# Mutations at the interface of a minibinder and a GYD domain-containing protein

The target is a bacterial GYD domain-containing protein.

Target sequence: MSTFIMFGKYTAEGFTNMSQERTEKIVEIIKKRNGNILKMFAILGEYDLLFLVDFQNTKTAMQTSVEISHYSGISFSTSPALPVEMFDELMGGGFFSDWESPQS

Starting binder sequence: SKEIDEAKRKLEEAHRSGNEAAIAQAMTRYVNLLGPAQDEGEIEEALTLLRSVYETIKNPRFKEQVGDYIDFLEAMIEELRNQ

Structure prediction before any mutation:
């Protein structure tokens, strides 16, 4: 399981179709692909939605991203997220050497 | 589109640099633009570039991620061809 950040932005179509039923279907699609939803936020800024979701792999995350985008009329951009200490290690170390991360 | 072309150029620049984290970041931006576009020609261009990236990536975690994006794009183009 890996963590993904899903930023949603309403299209004109998606804005006109806001509903509780749409939200429930989005959640159903994520769970059907074995997504584990950690957090969902409405954002009061450049983007409209932020989901934090665990998926088995990047392919599944992207397939889910496209499916909920087509269903909802909300344009999702989905990115893998790495803990900063893992990212530093992949870069050969030293980038976050003085950074103190949360336990485990 | 103009955004897709720019994202492709940024991935090509990152690939030439050999910075694998920069490649991963540029690739994520590029692939996210291709999903909504659903343009067979642009997906084929992306597959050509990503396969080249896959062969040069040394870090196993980044290489797996590139492979996942290739698999995603292959599934997408197959679906488009069968419509």
């Amino acid at each position: 399981m890996s963590t993904f950040i899903m930023f949603g932005k309403y299209t004109a179509e998606g804005f006109t179709n806001m509903s509780q039923e749409r939200t429930e279907k989005i959640v159903e699609i994520i769970k059907k692909r074995n997504g584990n939803i950690l957090k969902m936020f409405a954002i009061l800024g450049e983007y409209d939605l932020l989901f934090l979701v665990d998926f088995q792999n990047t392919k599944t995350a992207m397939q889910t991203s496209v499916e909920i985008s087509h269903y909802s009329g909300i344009s999702f951009s989905t990115s893998p997220a790495l803990p900063v200490e893992m990212f530093d290690e992949l870069m050969g170390g030293g980038f976050f050497s003085d950074w103190e991360s949360p336990q485990s | 589109s103009k955004e897709i072309d720019e994202a492709k150029r940024k991935l090509e620049e990152a690939h030439r640099s050999g910075n694998e984290a920069a490649i991963a970041q540029a690739m994520t931006r590029y692939v996210n633009l291709l999903g909504p576009a659903q343009d067979e020609g642009e997906i084929e261009e992306a597959l050509t570039l990503l396969r080249s990236v896959y062969e040069t990536i040394k870090n196993p975690r980044f290489k797996e991620q590139v492979g996942d994006y290739i698999d995603f794009l292959e599934a997408m183009i197959e679906e488009l061809r069968n419509q």

Nothing here is measured in an assay; all structures and effects on binding are a model's predictions.

## Binder helices 2 and 4 against the target's helices

The first candidate carries F72G in binder helix 4, where F72 rests against target K59, M62, Q63 and V66. Predicted binding moves sharply downward, and the starting design remains the running best. The model cannot place the variant reliably, probably because glycine leaves nothing to cover this stretch of target helix.

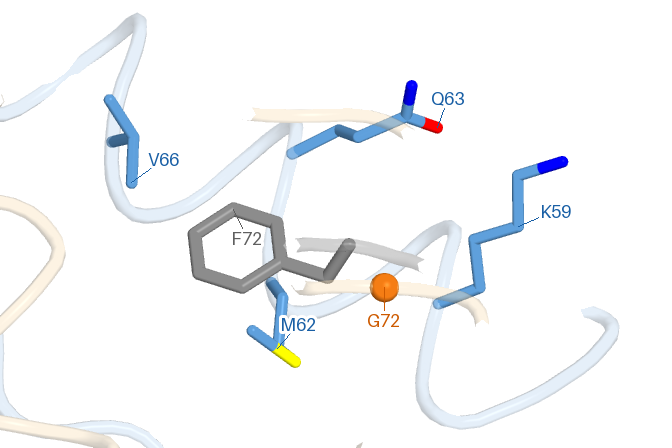
F72G beside target K59, M62, Q63 and V66, with the old side chain gray, the new residue orange and target residues blue. Dashes in these pictures mark polar contacts in a single prediction; a bond that most other predictions lack is treated as absent in the text.

F72I replaces the same ring with a branched aliphatic side chain. Predicted affinity worsens greatly. Again no dependable bound arrangement emerges, suggesting that hydrophobicity alone cannot replace the ring's reach and flat face.

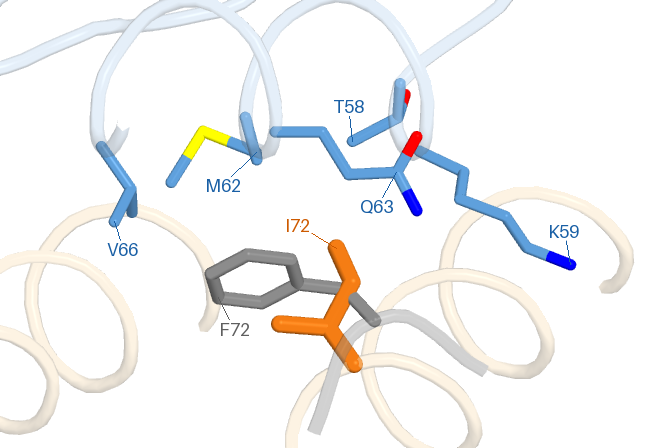
F72I with target T58, K59, M62, Q63 and V66.

Q25H alters a residue of binder helix 2 that only grazes target F87. Given this mutation, the model expects essentially unaltered binding, and Q25 stays. Histidine finds no stable partner, and binder D71 loses contact with target K59. Position 25 appears peripheral.

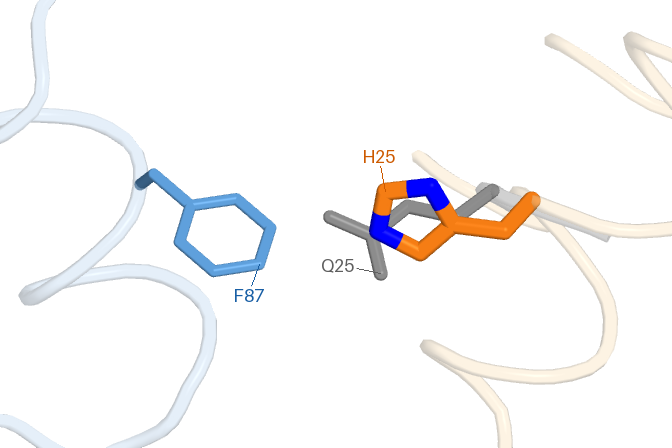
Q25H with target F87.

F72M puts a flexible, sulfur-containing chain where the ring meets target K59, M62, Q63 and V66. Judged against the running best, it confers greatly diminished predicted binding. No reliable complex results, so even a long hydrophobic chain seems a poor substitute for a rigid aromatic one.

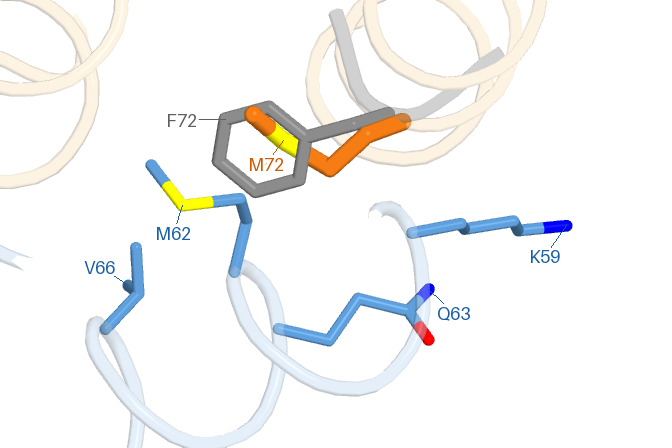
F72M with target K59, M62, Q63 and V66.

D68E lengthens an acidic residue of binder helix 4 that touches target T58 and hydrogen-bonds to its backbone. Computed binding is about the same, and D68 stays. Glutamate keeps these interactions and adds a hydrogen bond to T58, while binder D71 leaves target K59. The gain and loss may offset each other.

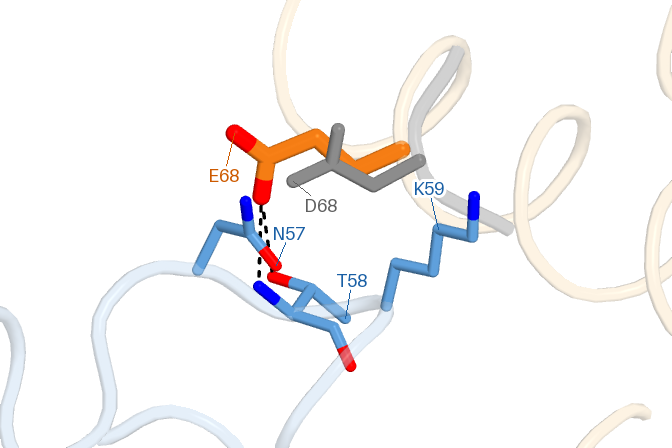
D68E with target N57, T58 and K59.

## The target surface around F87, L90 and M91

R61Y changes a residue of binder helix 4 that lies against target M86. The candidate is predicted to outperform the running best and takes its place. Tyrosine contacts target L82 and L90 as well as M86, and binder Q65 gains a hydrogen bond to target T58. An aromatic ring probably suits this nonpolar patch better than a charged side chain.

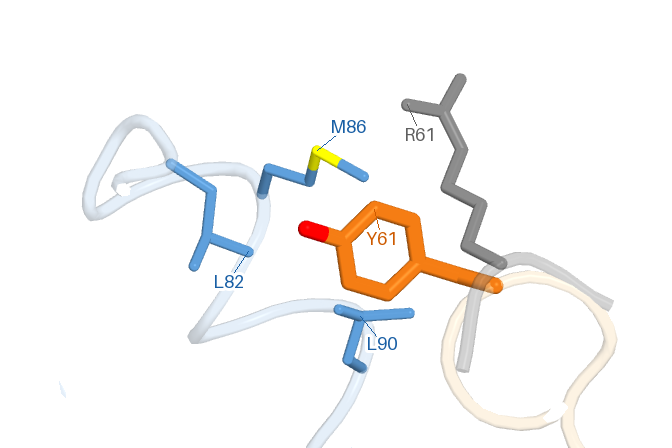
R61Y with target L82, M86 and L90.

A21I enlarges a residue of binder helix 2 that touches target F87 and M91. Predicted binding moves upward, and the mutation is carried forward with R61Y. Isoleucine has the same partners, so the likely benefit is fuller packing against these hydrophobic side chains.

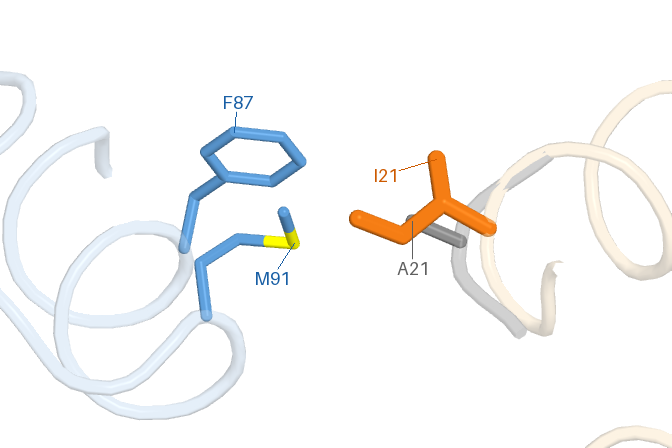
A21I with target F87 and M91.

F62I replaces a ring in binder helix 4 that only brushes target L90. Predicted affinity improves greatly, and this candidate becomes the running best. Isoleucine settles against target M91. Binder I21 now reaches target F95, binder loop residue N59 hydrogen-bonds to the backbone of target L90, and binder Y61 trades target M86 for M91. The smaller side chain may let this whole region seat more closely.

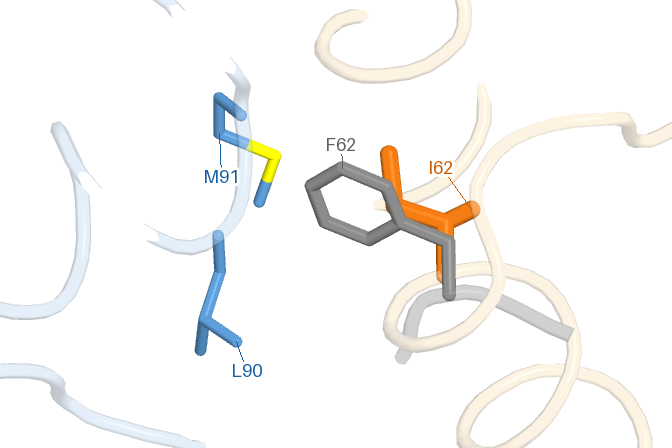
F62I with target L90 and M91.

## The target's S75–P80 strand and the adjoining helix

N32I alters a residue of binder helix 2 that contacts target M62, S77 and T78 and hydrogen-bonds to the T78 backbone. The model expects greatly diminished binding, and N32 stays. The variant has no trustworthy placement on the target. Isoleucine's side chain cannot hydrogen-bond, which probably leaves the strand's backbone without a partner.

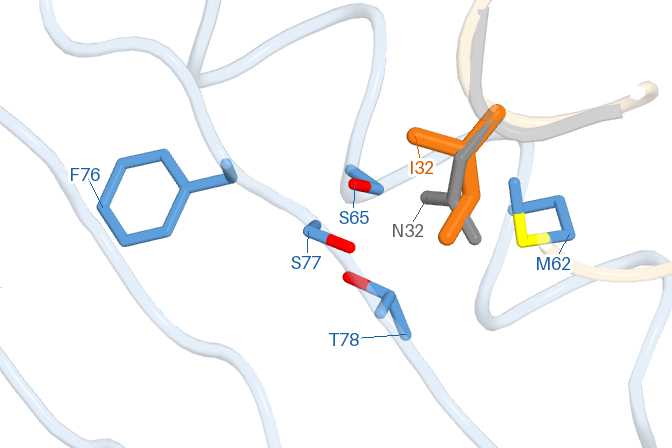
N32I laid onto the earlier design's pose, with target M62, S65, F76, S77 and T78.

A75Y adds a ring to binder helix 4, where alanine makes only faint contact with target K59 and Q63. Judged against the running best, it confers no clear change in predicted binding and is not kept. Tyrosine leans on target Q63, but contact with this polar side chain apparently adds little.

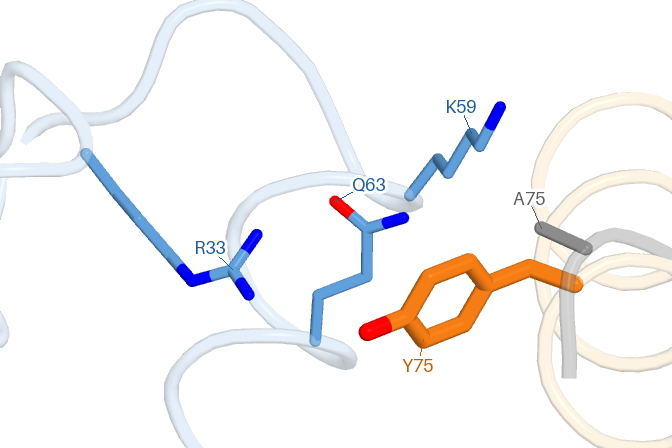
A75Y with target R33, K59 and Q63.

N32H substitutes a polar ring for the amide that meets target M62, S77 and T78. Computed binding is much weaker. Histidine touches target S77 and hydrogen-bonds to the backbone of F76 instead of T78, while binder M76 loses target V66. The ability to hydrogen-bond seems insufficient without asparagine's size and geometry.

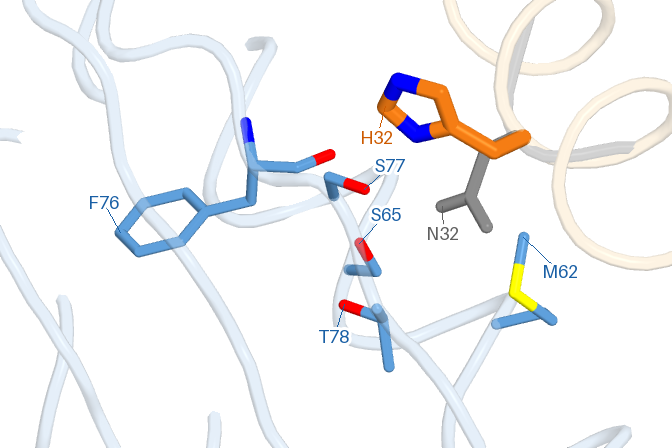
N32H with target M62, S65, F76, S77 and T78.

P36L replaces a proline in binder helix 2 that grazes target V66 and H70. The candidate outperforms the running best in the prediction and is carried forward. Leucine only skims target V66, S69, S75 and F76, so the contacts do not readily explain the gain. Removing proline may favor a more regular helix.

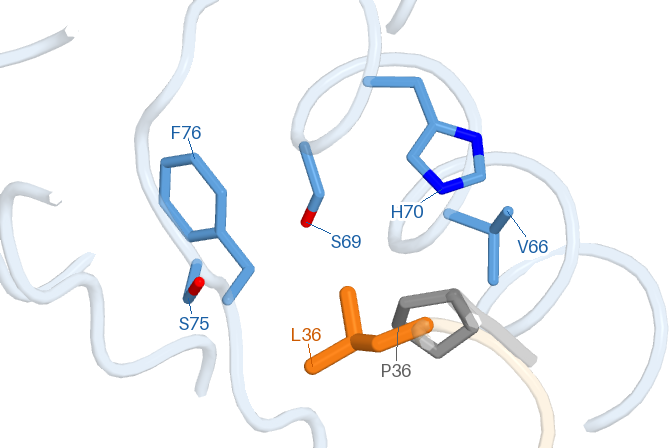
P36L with target V66, S69, H70, S75 and F76.

T28F enlarges a residue of binder helix 2 that sits against target S79. Predicted binding moves steeply downward, and T28 stays. Phenylalanine spreads across target S77, T78 and S79, so wider contact is no guarantee of benefit. The ring may be too bulky for the gap between binder helix and target strand.

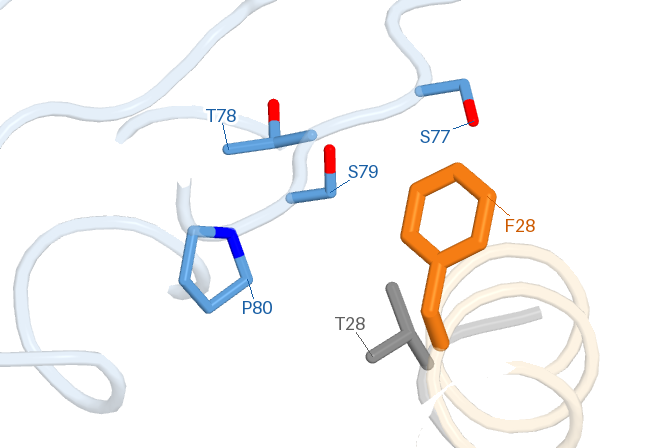
T28F with target S77, T78, S79 and P80.

N32V places a small branched side chain where asparagine touches target M62, S77 and T78. Modelled affinity worsens greatly. As with isoleucine, the model finds no convincing complex. Valine is close to asparagine in size, which points to the lost amide, and perhaps the branching, as the cause.

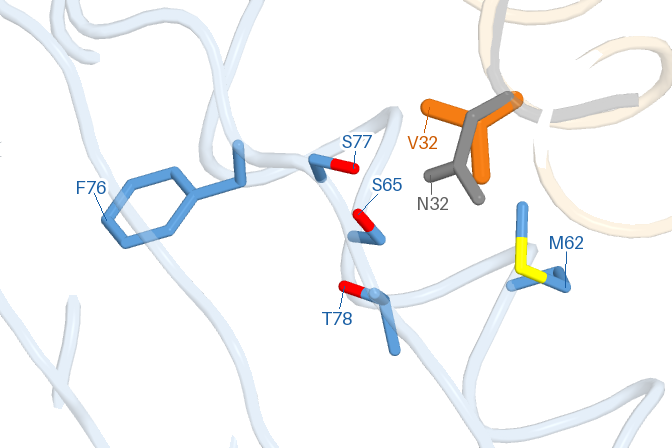
N32V laid onto the earlier design's pose, with target M62, S65, F76, S77 and T78.

F72S puts a small polar residue in place of the ring that covers target K59, M62, Q63 and V66. Given this mutation, the model expects diminished binding. Serine retains only target K59, and binder M76 loses target V66. Binder G35 gains a backbone hydrogen bond to target H70 and binder L36 contacts target S75, but these apparently cannot replace the ring. The loss is milder than for other mutations at this position, possibly because the running best now has more support elsewhere.

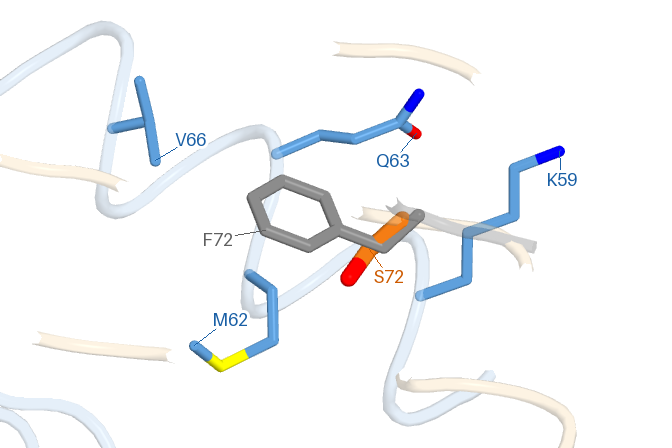
F72S with target K59, M62, Q63 and V66.

N32L exchanges the asparagine bonded to the backbone of target T78 for a nonpolar residue of similar shape. Against the running best, it confers greatly diminished predicted binding. Leucine still touches target M62, S77 and T78, but the hydrogen bond is gone. Binder I21, N59 and Y61 also lose target F95, L90 and M91, respectively. Together, the variants at position 32 suggest that the bond to target T78 helps position the whole binder.

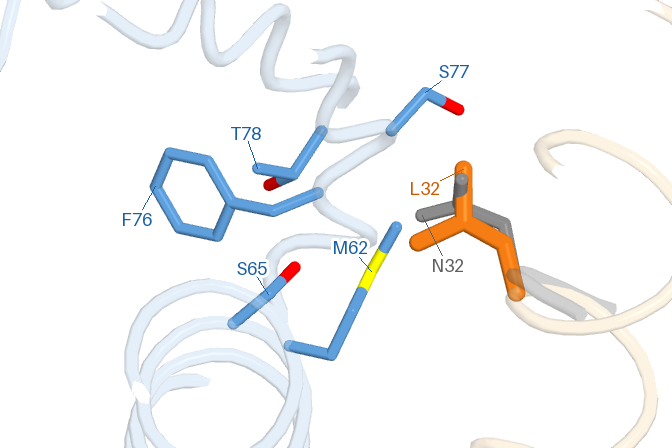
N32L with target M62, S65, F76, S77 and T78.

## Side chains facing target M91 and V66

I62L changes the branching of the binder helix 4 residue that rests on target M91. Computed binding is essentially unaltered, and I62 stays. Leucine keeps the same partner, suggesting that either aliphatic shape fits better here than the original phenylalanine.

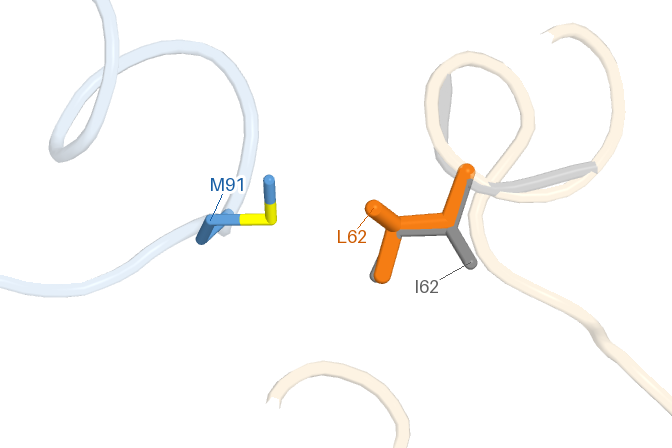
I62L with target M91.

G35M adds a side chain to binder helix 2, where glycine scarcely reaches target V66. The candidate is predicted to underperform the running best and is dropped. Methionine contacts target S65 and V66 and binder L36 gains target S75, but binder N32 loses target M62. The added bulk may disturb how that asparagine sits.

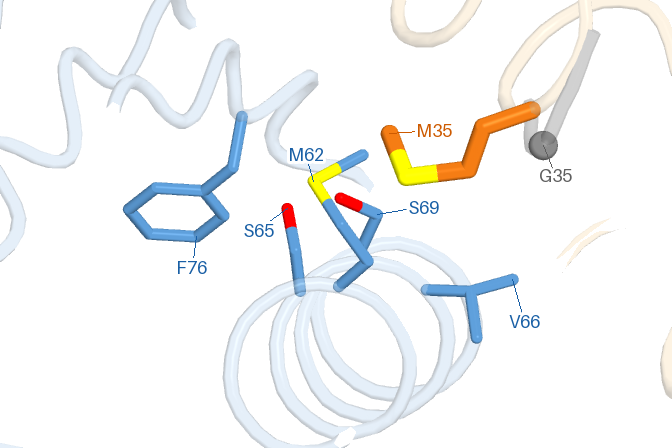
G35M with target M62, S65, V66, S69 and F76.

M76I shortens a residue of binder helix 4 that lies against target V66. Predicted binding moves in no clear direction, and M76 stays. Isoleucine makes no lasting target contact, and binder F72 loses target K59. Neither lost contact appears essential.

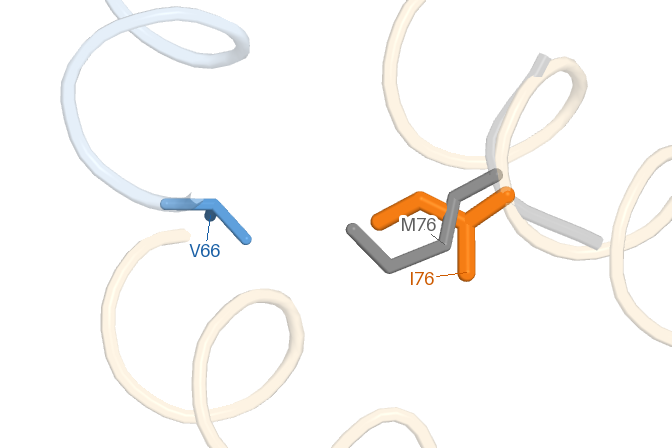
M76I with target V66.

## The whole interface

The best design overall carries A21I, P36L, R61Y and F62I. It is predicted to bind far better than the start, and its interface is modelled with confidence.

Final binder sequence: SKEIDEAKRKLEEAHRSGNEIAIAQAMTRYVNLLGLAQDEGEIEEALTLLRSVYETIKNPYIKEQVGDYIDFLEAMIEELRNQ

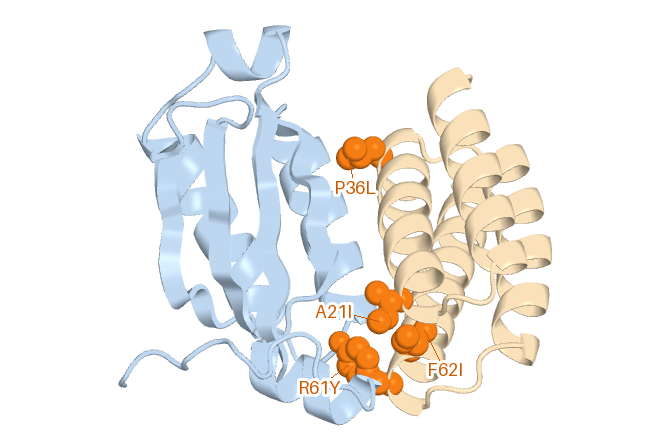
The final complex, with the target pale blue, the binder pale orange and side chains that differ from the start as orange spheres.

The predictions favor a binder anchored by F72 and N32: an aromatic ring over target M62, Q63 and V66, and a compact amide hydrogen-bonded to the backbone of target T78. On the target's nonpolar patch of L82, F87, L90, M91 and F95, they favor isoleucine at binder position 21, tyrosine at 61, and isoleucine or leucine at 62. Leucine is preferred to proline at binder position 36, while the mutations tried at 25, 68, 75 and 76 make little difference.

The predictions disfavor small or nonaromatic residues at binder position 72, and nonpolar residues or histidine at 32. They also argue against added bulk at 28 and 35, where larger side chains touch more of the target yet weaken computed binding.